The target is a putative transcriptional regulator from Bacteroides thetaiotaomicron.

Target sequence: MKDSTLQKLIDDLQQAVHTFFCTIDTGYVYPDEISGINHDIYSQINKLYDRQEEVMTTDQEAALCLALLMGYSVSMYANPEDEEKRKSVLVHSHRVLNSLPSSSLKHQLQDQLLKME

Starting nanobody, numbered sequentially like the target: QVQLQESGGGLVQAGGSLRLSCAASGRTSSIFAIGWFRQAPGKEREFVATVYVPGDATVYADFVKGRFTLSRDNAKNMVYLQMNSLKPEDTAVYYCGAKAVIRERGLTYGRQYWGQGTQVTVSS

Predicted starting complex, target first:
């Protein structure tokens, strides 16, 4: 069965990162819960990364970059190719940022980039 | 800020054992995951083992196959990697890596910290 739309993958990854931080903030966590969420984030990063050429608009492209950067900021998994993927997304994010009008999305992407540089 | 210092590396014969230590200092209460990575010459850094601070869940890379055990002493901000049945292909610089939660300007994100690395050399 074919996976979800690109927009759903973008939204799901952002939500997964938010859920990860919310879970940490509760202060009470089952052992399998947090590691499972983190592994799922890594899986979602790879799914979204592999479909990044499907973006339809500059806003979607920026949201995709933001979602990927958010995911990389929390994932503990690092197979050998992951550093090159992360660097590629940083470069991609800078290009997109230059073409965005002033907006909440632009500010979010700027802030995320600054924190990861 | 978080600072990480590794120790315990060295030269060992195949089949031998080593115990690596990582001391964390600074804003350690913000660490949500801490673990070990390694980098052999000419290769990219790869995941070895991580413990997630909430719940003490430990995850290992498949190549470990029960040979390495990660443990944590939270009171002393120490993480240990017991490496047994070492093979020449385990030769690498081993890095302690940690992720910490940062909250700034209404945003919450993770930040990666690395130690300087400790050399492990396994001779045949």
């Amino acid at each position: 069965m074919k996976d979800s739309t690109l927009q759903k993958l973008i939204d799901d990854l952002q939500q997964a990162v938010h859920t990860f931080f919310c879970t940490i903030d509760t202060g009470y966590v089952y052992p399998d819960e947090i590691s499972g969420i983190n592994h799922d984030i890594y899986s979602q990063i790879n799914k979204l990364y592999d479909r990044q050429e499907e973006v339809m608009t500059t806003d979607q492209e920026a949201a995709l970059c933001l979602a990927l950067l958010m995911g990389y900021s929390v994932s503990m998994y690092a197979n050998p190719e992951d550093e090159e993927k992360r660097k590629s997304v940083l470069v991609h994010s800078h290009r997109v940022l230059n073409s965005l009008p002033s907006s909440s999305l632009k500010h979010q992407l700027q802030d995320q980039l600054l924190k990861m540089e | 800020q978080v600072q990480l210092q590794e120790s315990g590396g060295g030269l060992v014969q195949a089949g031998g054992s080593l115990r690596l230590s990582c001391a964390a200092s600074g804003r350690t209460s913000s660490i949500f995951a801490i673990g070990w990575f390694r980098q052999a010459p000419g290769k990219e850094r790869e995941f070895v083992a991580t413990v997630y601070v909430p719940g003490d869940a430990t995850v290992y890379a498949d190549f470990v196959k029960g040979r390495f055990t990660l443990s944590r002493d939270n009171a002393k901000n120490m993480v240990y990697l017991q490496m047994n049945s070492l093979k020449p292909e385990d030769t690498a610089v081993y890095y302690c890596g940690a992720k910490a939660v940062i909250r700034e300007r209404g945003l919450t994100y993770g930040r990666q910290y690395w130690g300087q690395g400790t050399q492990v050399t396994v001779s045949s």

All structures and effects on binding described here are a prediction model's best guesses, and none has been measured.

## Step 1: G110S

The binder's G110, in CDR3, hydrogen-bonds through its backbone to the target's S73. If we introduce G110S, should we expect the binder to improve?

No, expect a steep decline. The model can no longer place the binder reliably. With the backbone so close to the target, even a small side chain may not fit. The starting design remains the template, the best design so far, on which each mutation is made.

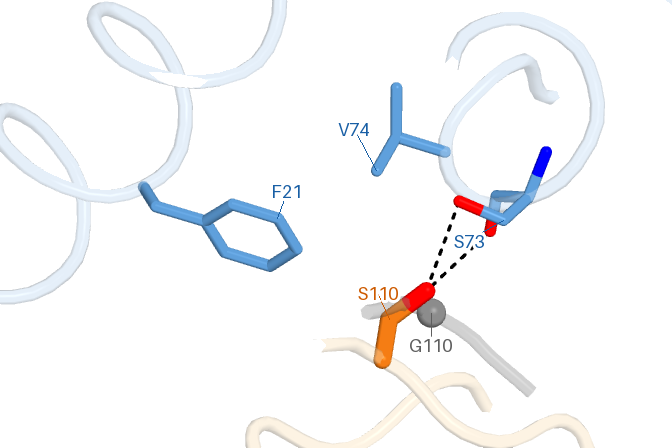
G110S beside the target's F21, S73 and V74, with the old side chain in gray, the new one in orange and target residues in blue. Throughout, dashed lines are the polar contacts of just the one model drawn; the discussion ignores those that don't recur across predictions.

## Step 2: G55L

G55, in the binder's CDR2, only grazes the target's loop residues V29 and P31. Does G55L weaken or strengthen predicted binding?

It weakens it greatly, leaving no convincing complex. Such light contacts hardly explain the loss, but CDR2 may need a backbone turn that glycine adopts more easily than other residues.

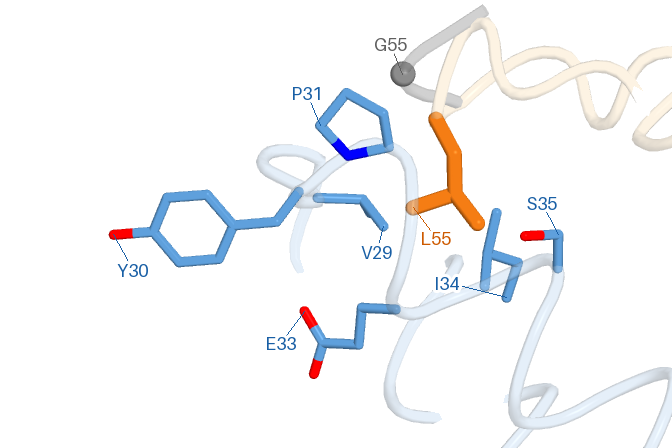
G55L, laid onto the earlier design's pose, near the target's V29, Y30, P31 and I34.

## Step 3: G110N

Asparagine offers a polar amide where the binder's G110 makes its backbone hydrogen bond to the target's S73. Is the G110N variant likely to gain or lose affinity?

It is predicted to lose a great deal, and its position on the target becomes uncertain. As with serine, extra hydrogen-bonding capacity apparently cannot make up for glycine's small size or flexibility.

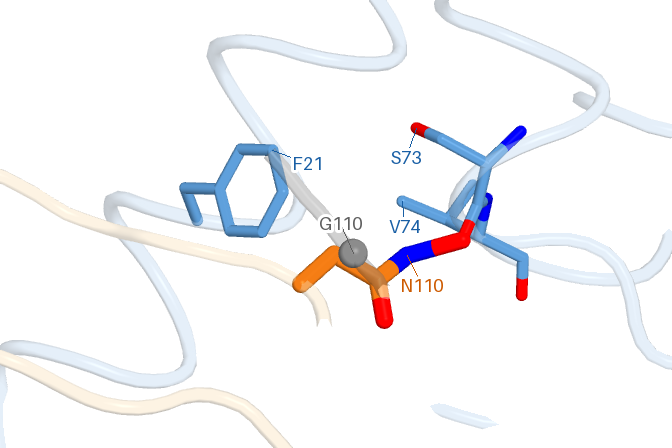
G110N with the target's F21, S73 and V74.

## Step 4: G55R

Arginine brings a long, positively charged side chain to the binder's G55, at the edge of the target's V29 and P31. Is predicted binding enhanced by G55R?

No, it is sharply diminished, with no dependable binding arrangement. Since greasy leucine and charged arginine fare alike, the likely cause is added bulk or the loss of glycine's backbone freedom.

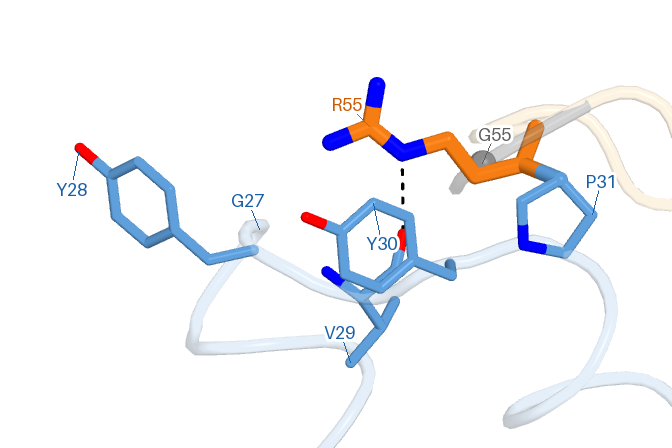
G55R near the target's Y28, V29, Y30 and P31.

## Step 5: F32V

F32, in the binder's CDR1, rests against a hydrophobic patch formed by the target's helical residues F20, I24 and V74. Does the F32V variant gain or lose predicted affinity?

It loses heavily, and the model settles on no trustworthy complex. Valine is hydrophobic too, but probably too short to cover the surface that the ring does.

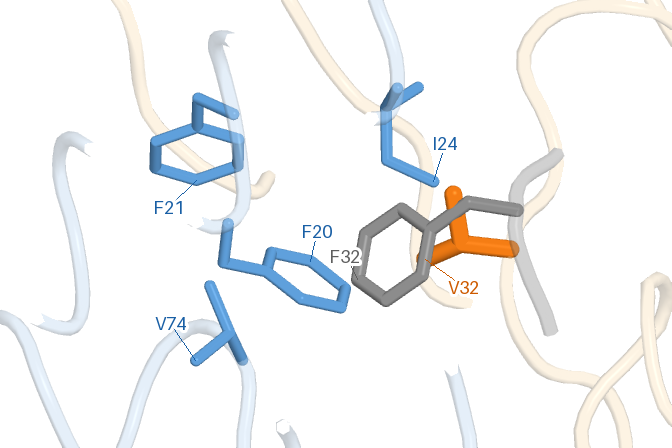
F32V with the target's F20, F21, I24 and V74.

## Step 6: A33Y

The binder's A33, also in CDR1, sets its methyl group against M76 in a target loop. If we introduce A33Y, should we expect an improvement?

No, expect a large decline, with the binder's placement in doubt. The binder's F37, T50, Y52 and K99 also surround that methionine, so there is probably no room for another ring.

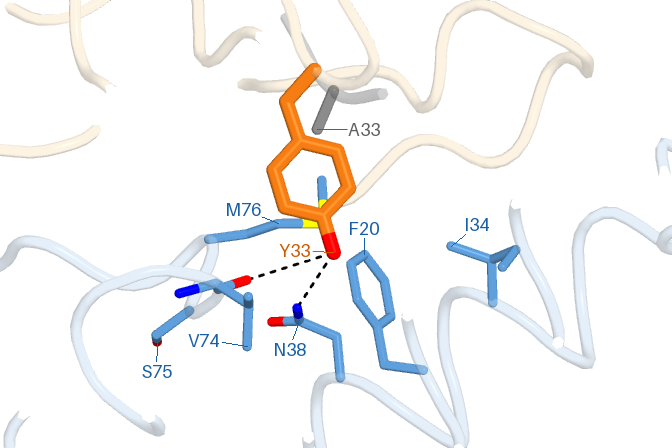
A33Y among the target's F20, I34, N38, V74, S75 and M76.

## Step 7: A33V

Valine is a more modest enlargement of the binder's A33, where it meets the target's M76. Does A33V weaken or strengthen predicted binding?

It weakens it clearly, though less than tyrosine does. Again no reliable complex emerges. The penalty grows with side-chain size, suggesting a space that alanine already fills.

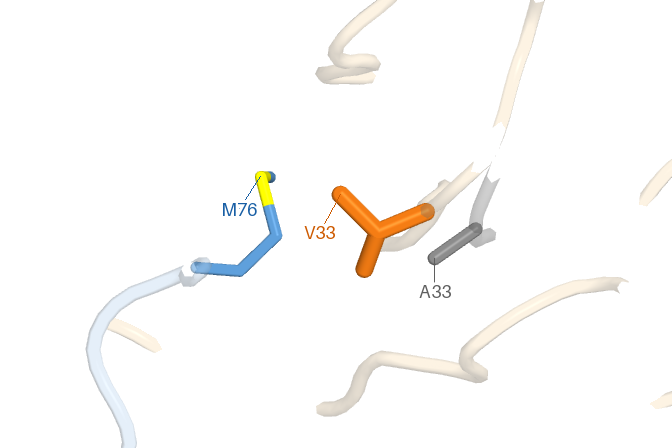
A33V next to the target's M76.

## Step 8: A57H

A57, in the binder's CDR2, leans on the target's P31. Is the A57H variant likely to gain or lose affinity?

It is predicted to gain. H57 keeps the contact with P31, extends to the target's D32 and forms a hydrogen bond with its S35. Elsewhere, the binder's framework residue E46 comes to rest on the target's P80. Histidine probably suits this partly polar spot because its ring can both pack and hydrogen-bond. A57H joins the template.

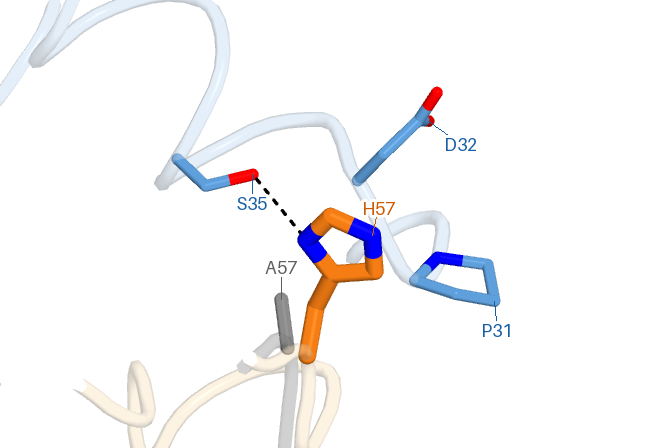
A57H with the target's P31, D32 and S35.

## Step 9: Y109V

The binder's Y109, in CDR3, lies against K115 on a target helix. Is predicted binding enhanced by Y109V?

No, it is diminished. V109 still touches K115, while the contact between the binder's E46 and the target's P80 disappears. These changes do not fully explain the decline, though a short, branched, nonpolar side chain may be a poor match for polar surroundings. The template keeps Y109.

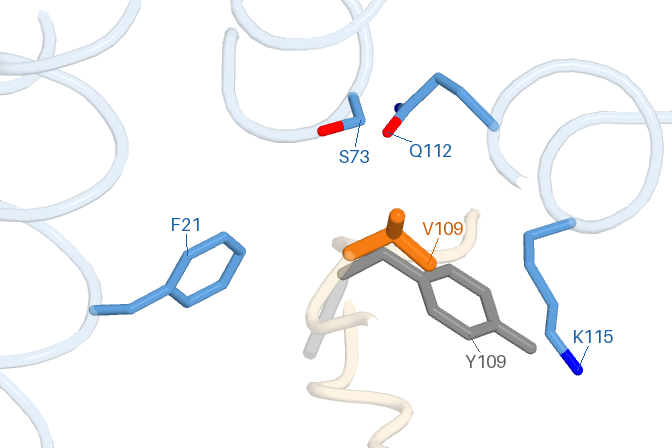
Y109V near the target's F21, S73, Q112 and K115.

## Step 10: F32M

Methionine offers a long, flexible hydrophobic chain in place of the binder's F32, which covers the target's F20, I24 and V74. Does the F32M variant gain or lose predicted affinity?

It loses substantially, and the model cannot say with confidence where it sits. Taken with valine, this suggests that the patch needs a broad, rigid ring as well as hydrophobicity.

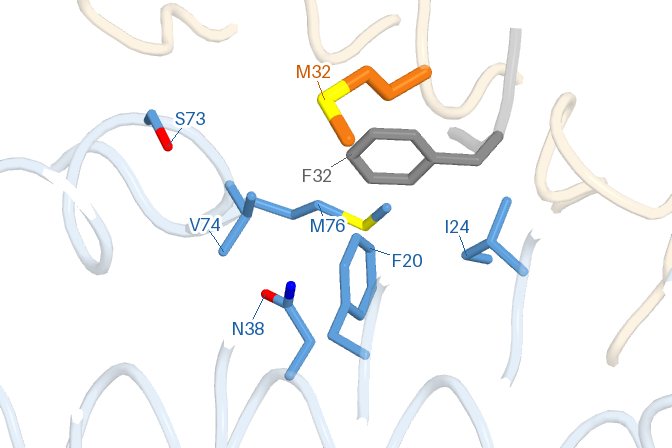
F32M among the target's F20, I24, N38, S73, V74 and M76.

## Step 11: G110S with H57 present

In the current template, the binder's G110 only brushes the target's F21, S73 and V74. If we introduce G110S here, should we expect an improvement?

No, expect another steep decline and no reliable placement. H57 does not rescue the mutation. A glycine with faint contacts can still matter, presumably by letting its loop bend or approach closely.

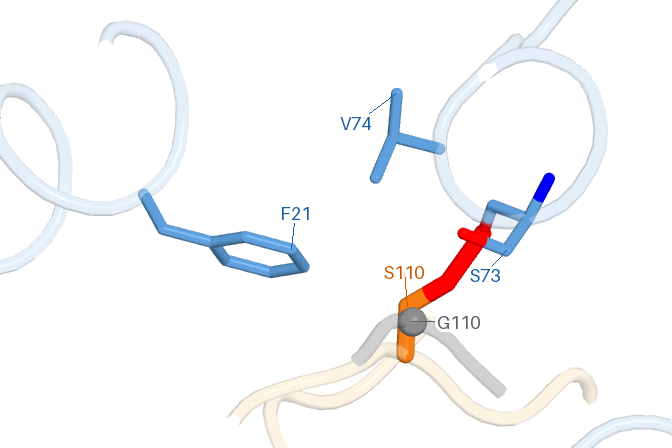
G110S in the H57 template, beside the target's F21, S73 and V74.

## Step 12: Y52F

Y52, in the binder's CDR2, nestles against the target's I34, S35, N38 and M76, and hydrogen-bonds to N38. Does Y52F weaken or strengthen predicted binding?

It strengthens it. F52 touches the same residues without the hydrogen bond. The binder's E44, F47 and V59 gain contacts with the target's E83, A78 and Y77, respectively. Meanwhile, the binder's F37 loses touch with A78, and its K99 gives up a hydrogen bond to the backbone of the target's S75.

Burying the hydroxyl may cost more than its hydrogen bond repays, or removing it may let the interface settle better. Y52F joins A57H in the template.

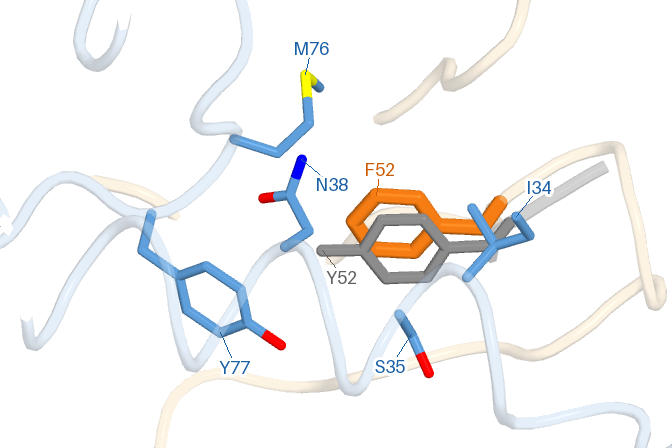
Y52F with the target's I34, S35, N38, M76 and Y77.

## Step 13: R111H

The binder's R111, in CDR3, now makes only glancing contact with the target's S73. Is the R111H variant likely to gain or lose affinity?

Likely neither, as predicted affinity holds about steady. H111 skims the target's S73 and K115. Neither side chain engages firmly, which probably explains the tolerance. The template keeps R111.

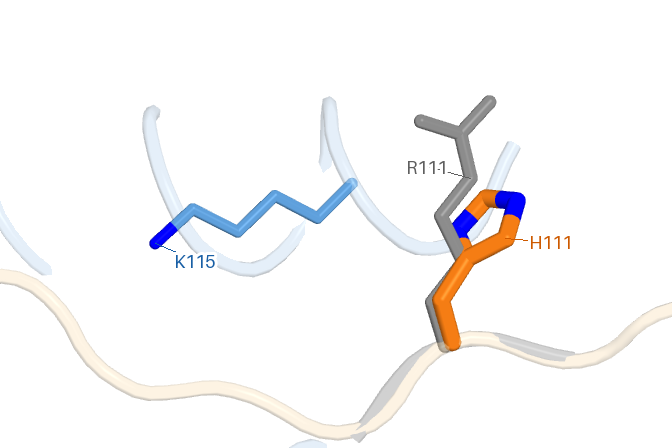
R111H near the target's K115.

## Step 14: Y109N

Asparagine puts a small polar group in place of the binder's Y109, which rests on the target's K115. Is predicted binding enhanced by Y109N?

No, it is essentially unaltered. N109 retains the K115 contact and hydrogen-bonds to the target's S73 and Q112. These bonds may offset the loss of the ring in a way that valine's side chain cannot. With no clear gain, Y109 stays.

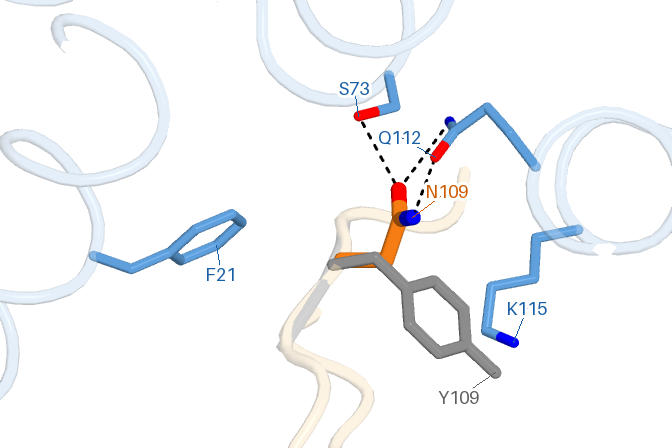
Y109N with the target's F21, S73, Q112 and K115.

## Step 15: K99Y

K99, in the binder's CDR3, runs along the target's S73, V74, S75 and M76 and hydrogen-bonds to the backbone of Y72 and S73. Does the K99Y variant gain or lose predicted affinity?

It loses a great deal, leaving no credible complex. Lysine's slender chain seems to deliver a positive charge to backbone carbonyls at the end of a target helix. A bulky, neutral ring is unlikely to reproduce that fit.

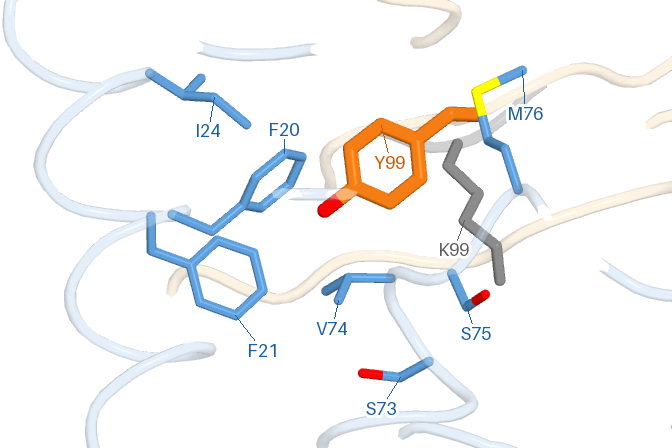
K99Y among the target's F20, F21, I24, S73, V74, S75 and M76.

## Step 16: F32S

Serine places a small polar side chain where the binder's F32 meets the target's F20, I24 and V74. If we introduce F32S, should we expect an improvement?

No, expect a severe decline, with the binder's position unresolved. Serine probably leaves the hydrophobic patch uncovered, and like valine and methionine it lacks the flat aromatic face.

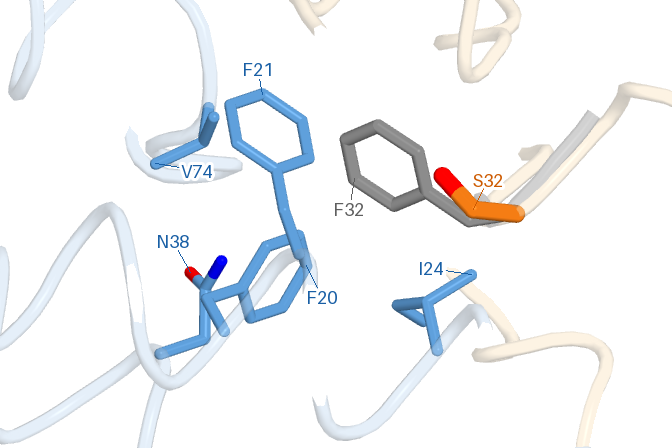
F32S with the target's F20, F21, I24, N38 and V74.

## Step 17: R105E

The binder's R105, in CDR3, has no lasting contact with the target. Does reversing its charge with R105E weaken or strengthen predicted binding?

It strengthens it. E105 also makes no consistent contact, but the neighboring E104 gains a salt bridge with the target's K115, and the binder's H57 now also packs against the target's S35. The effect appears indirect, perhaps through a change in the shape or electrostatics of CDR3. R105E joins the template.

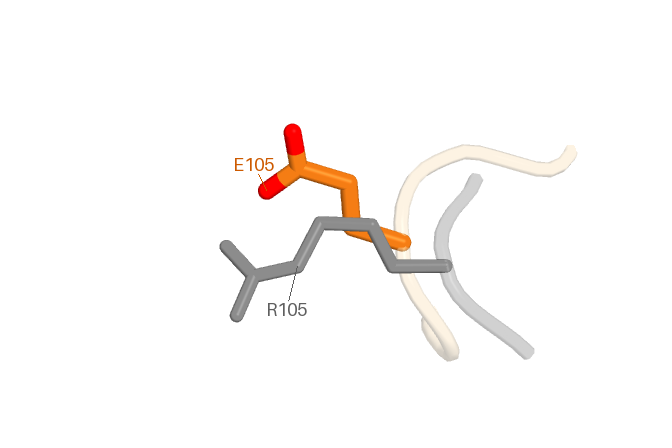
R105E, with no target residue close enough to be drawn.

## The resulting design

The best design carries Y52F, A57H and R105E. It is predicted to bind far better than the starting nanobody, and its interface is modelled with confidence.

Final sequence: QVQLQESGGGLVQAGGSLRLSCAASGRTSSIFAIGWFRQAPGKEREFVATVFVPGDHTVYADFVKGRFTLSRDNAKNMVYLQMNSLKPEDTAVYYCGAKAVIREEGLTYGRQYWGQGTQVTVSS

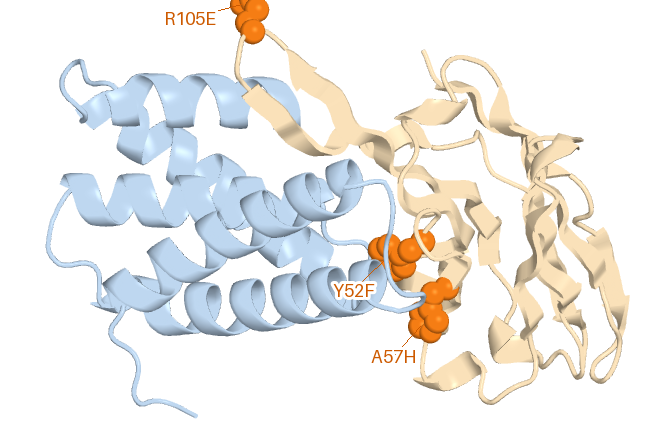
The whole final complex, with the target in pale blue, the binder in pale orange and the side chains that differ from the start as orange spheres.

## What this target wants from a binder

The predictions favor a core built on the binder's F32, A33 and K99. Position 32 needs an aromatic ring over the target's F20, I24 and V74. Position 33 should stay small against the target's M76, and lysine at 99 supplies hydrogen bonds to the backbone of the target's Y72 and S73.

In CDR2, they favor phenylalanine over tyrosine at 52, against the target's I34, S35, N38 and M76. At 57 they favor histidine, which packs on the target's P31 and D32 and hydrogen-bonds to its S35.

In CDR3, glutamate is preferred to arginine at 105, and comes with a salt bridge from the binder's E104 to the target's K115. Position 109 accepts tyrosine or asparagine, and 111 accepts arginine or histidine. The modelled interface also includes the binder's R103 pairing with the target's D25, and V101 and T108 resting on the target's F21, though these positions are untested.

The predictions argue against replacing the binder's G55 or G110, enlarging A33, removing the ring of F32, or putting tyrosine at 99 or valine at 109.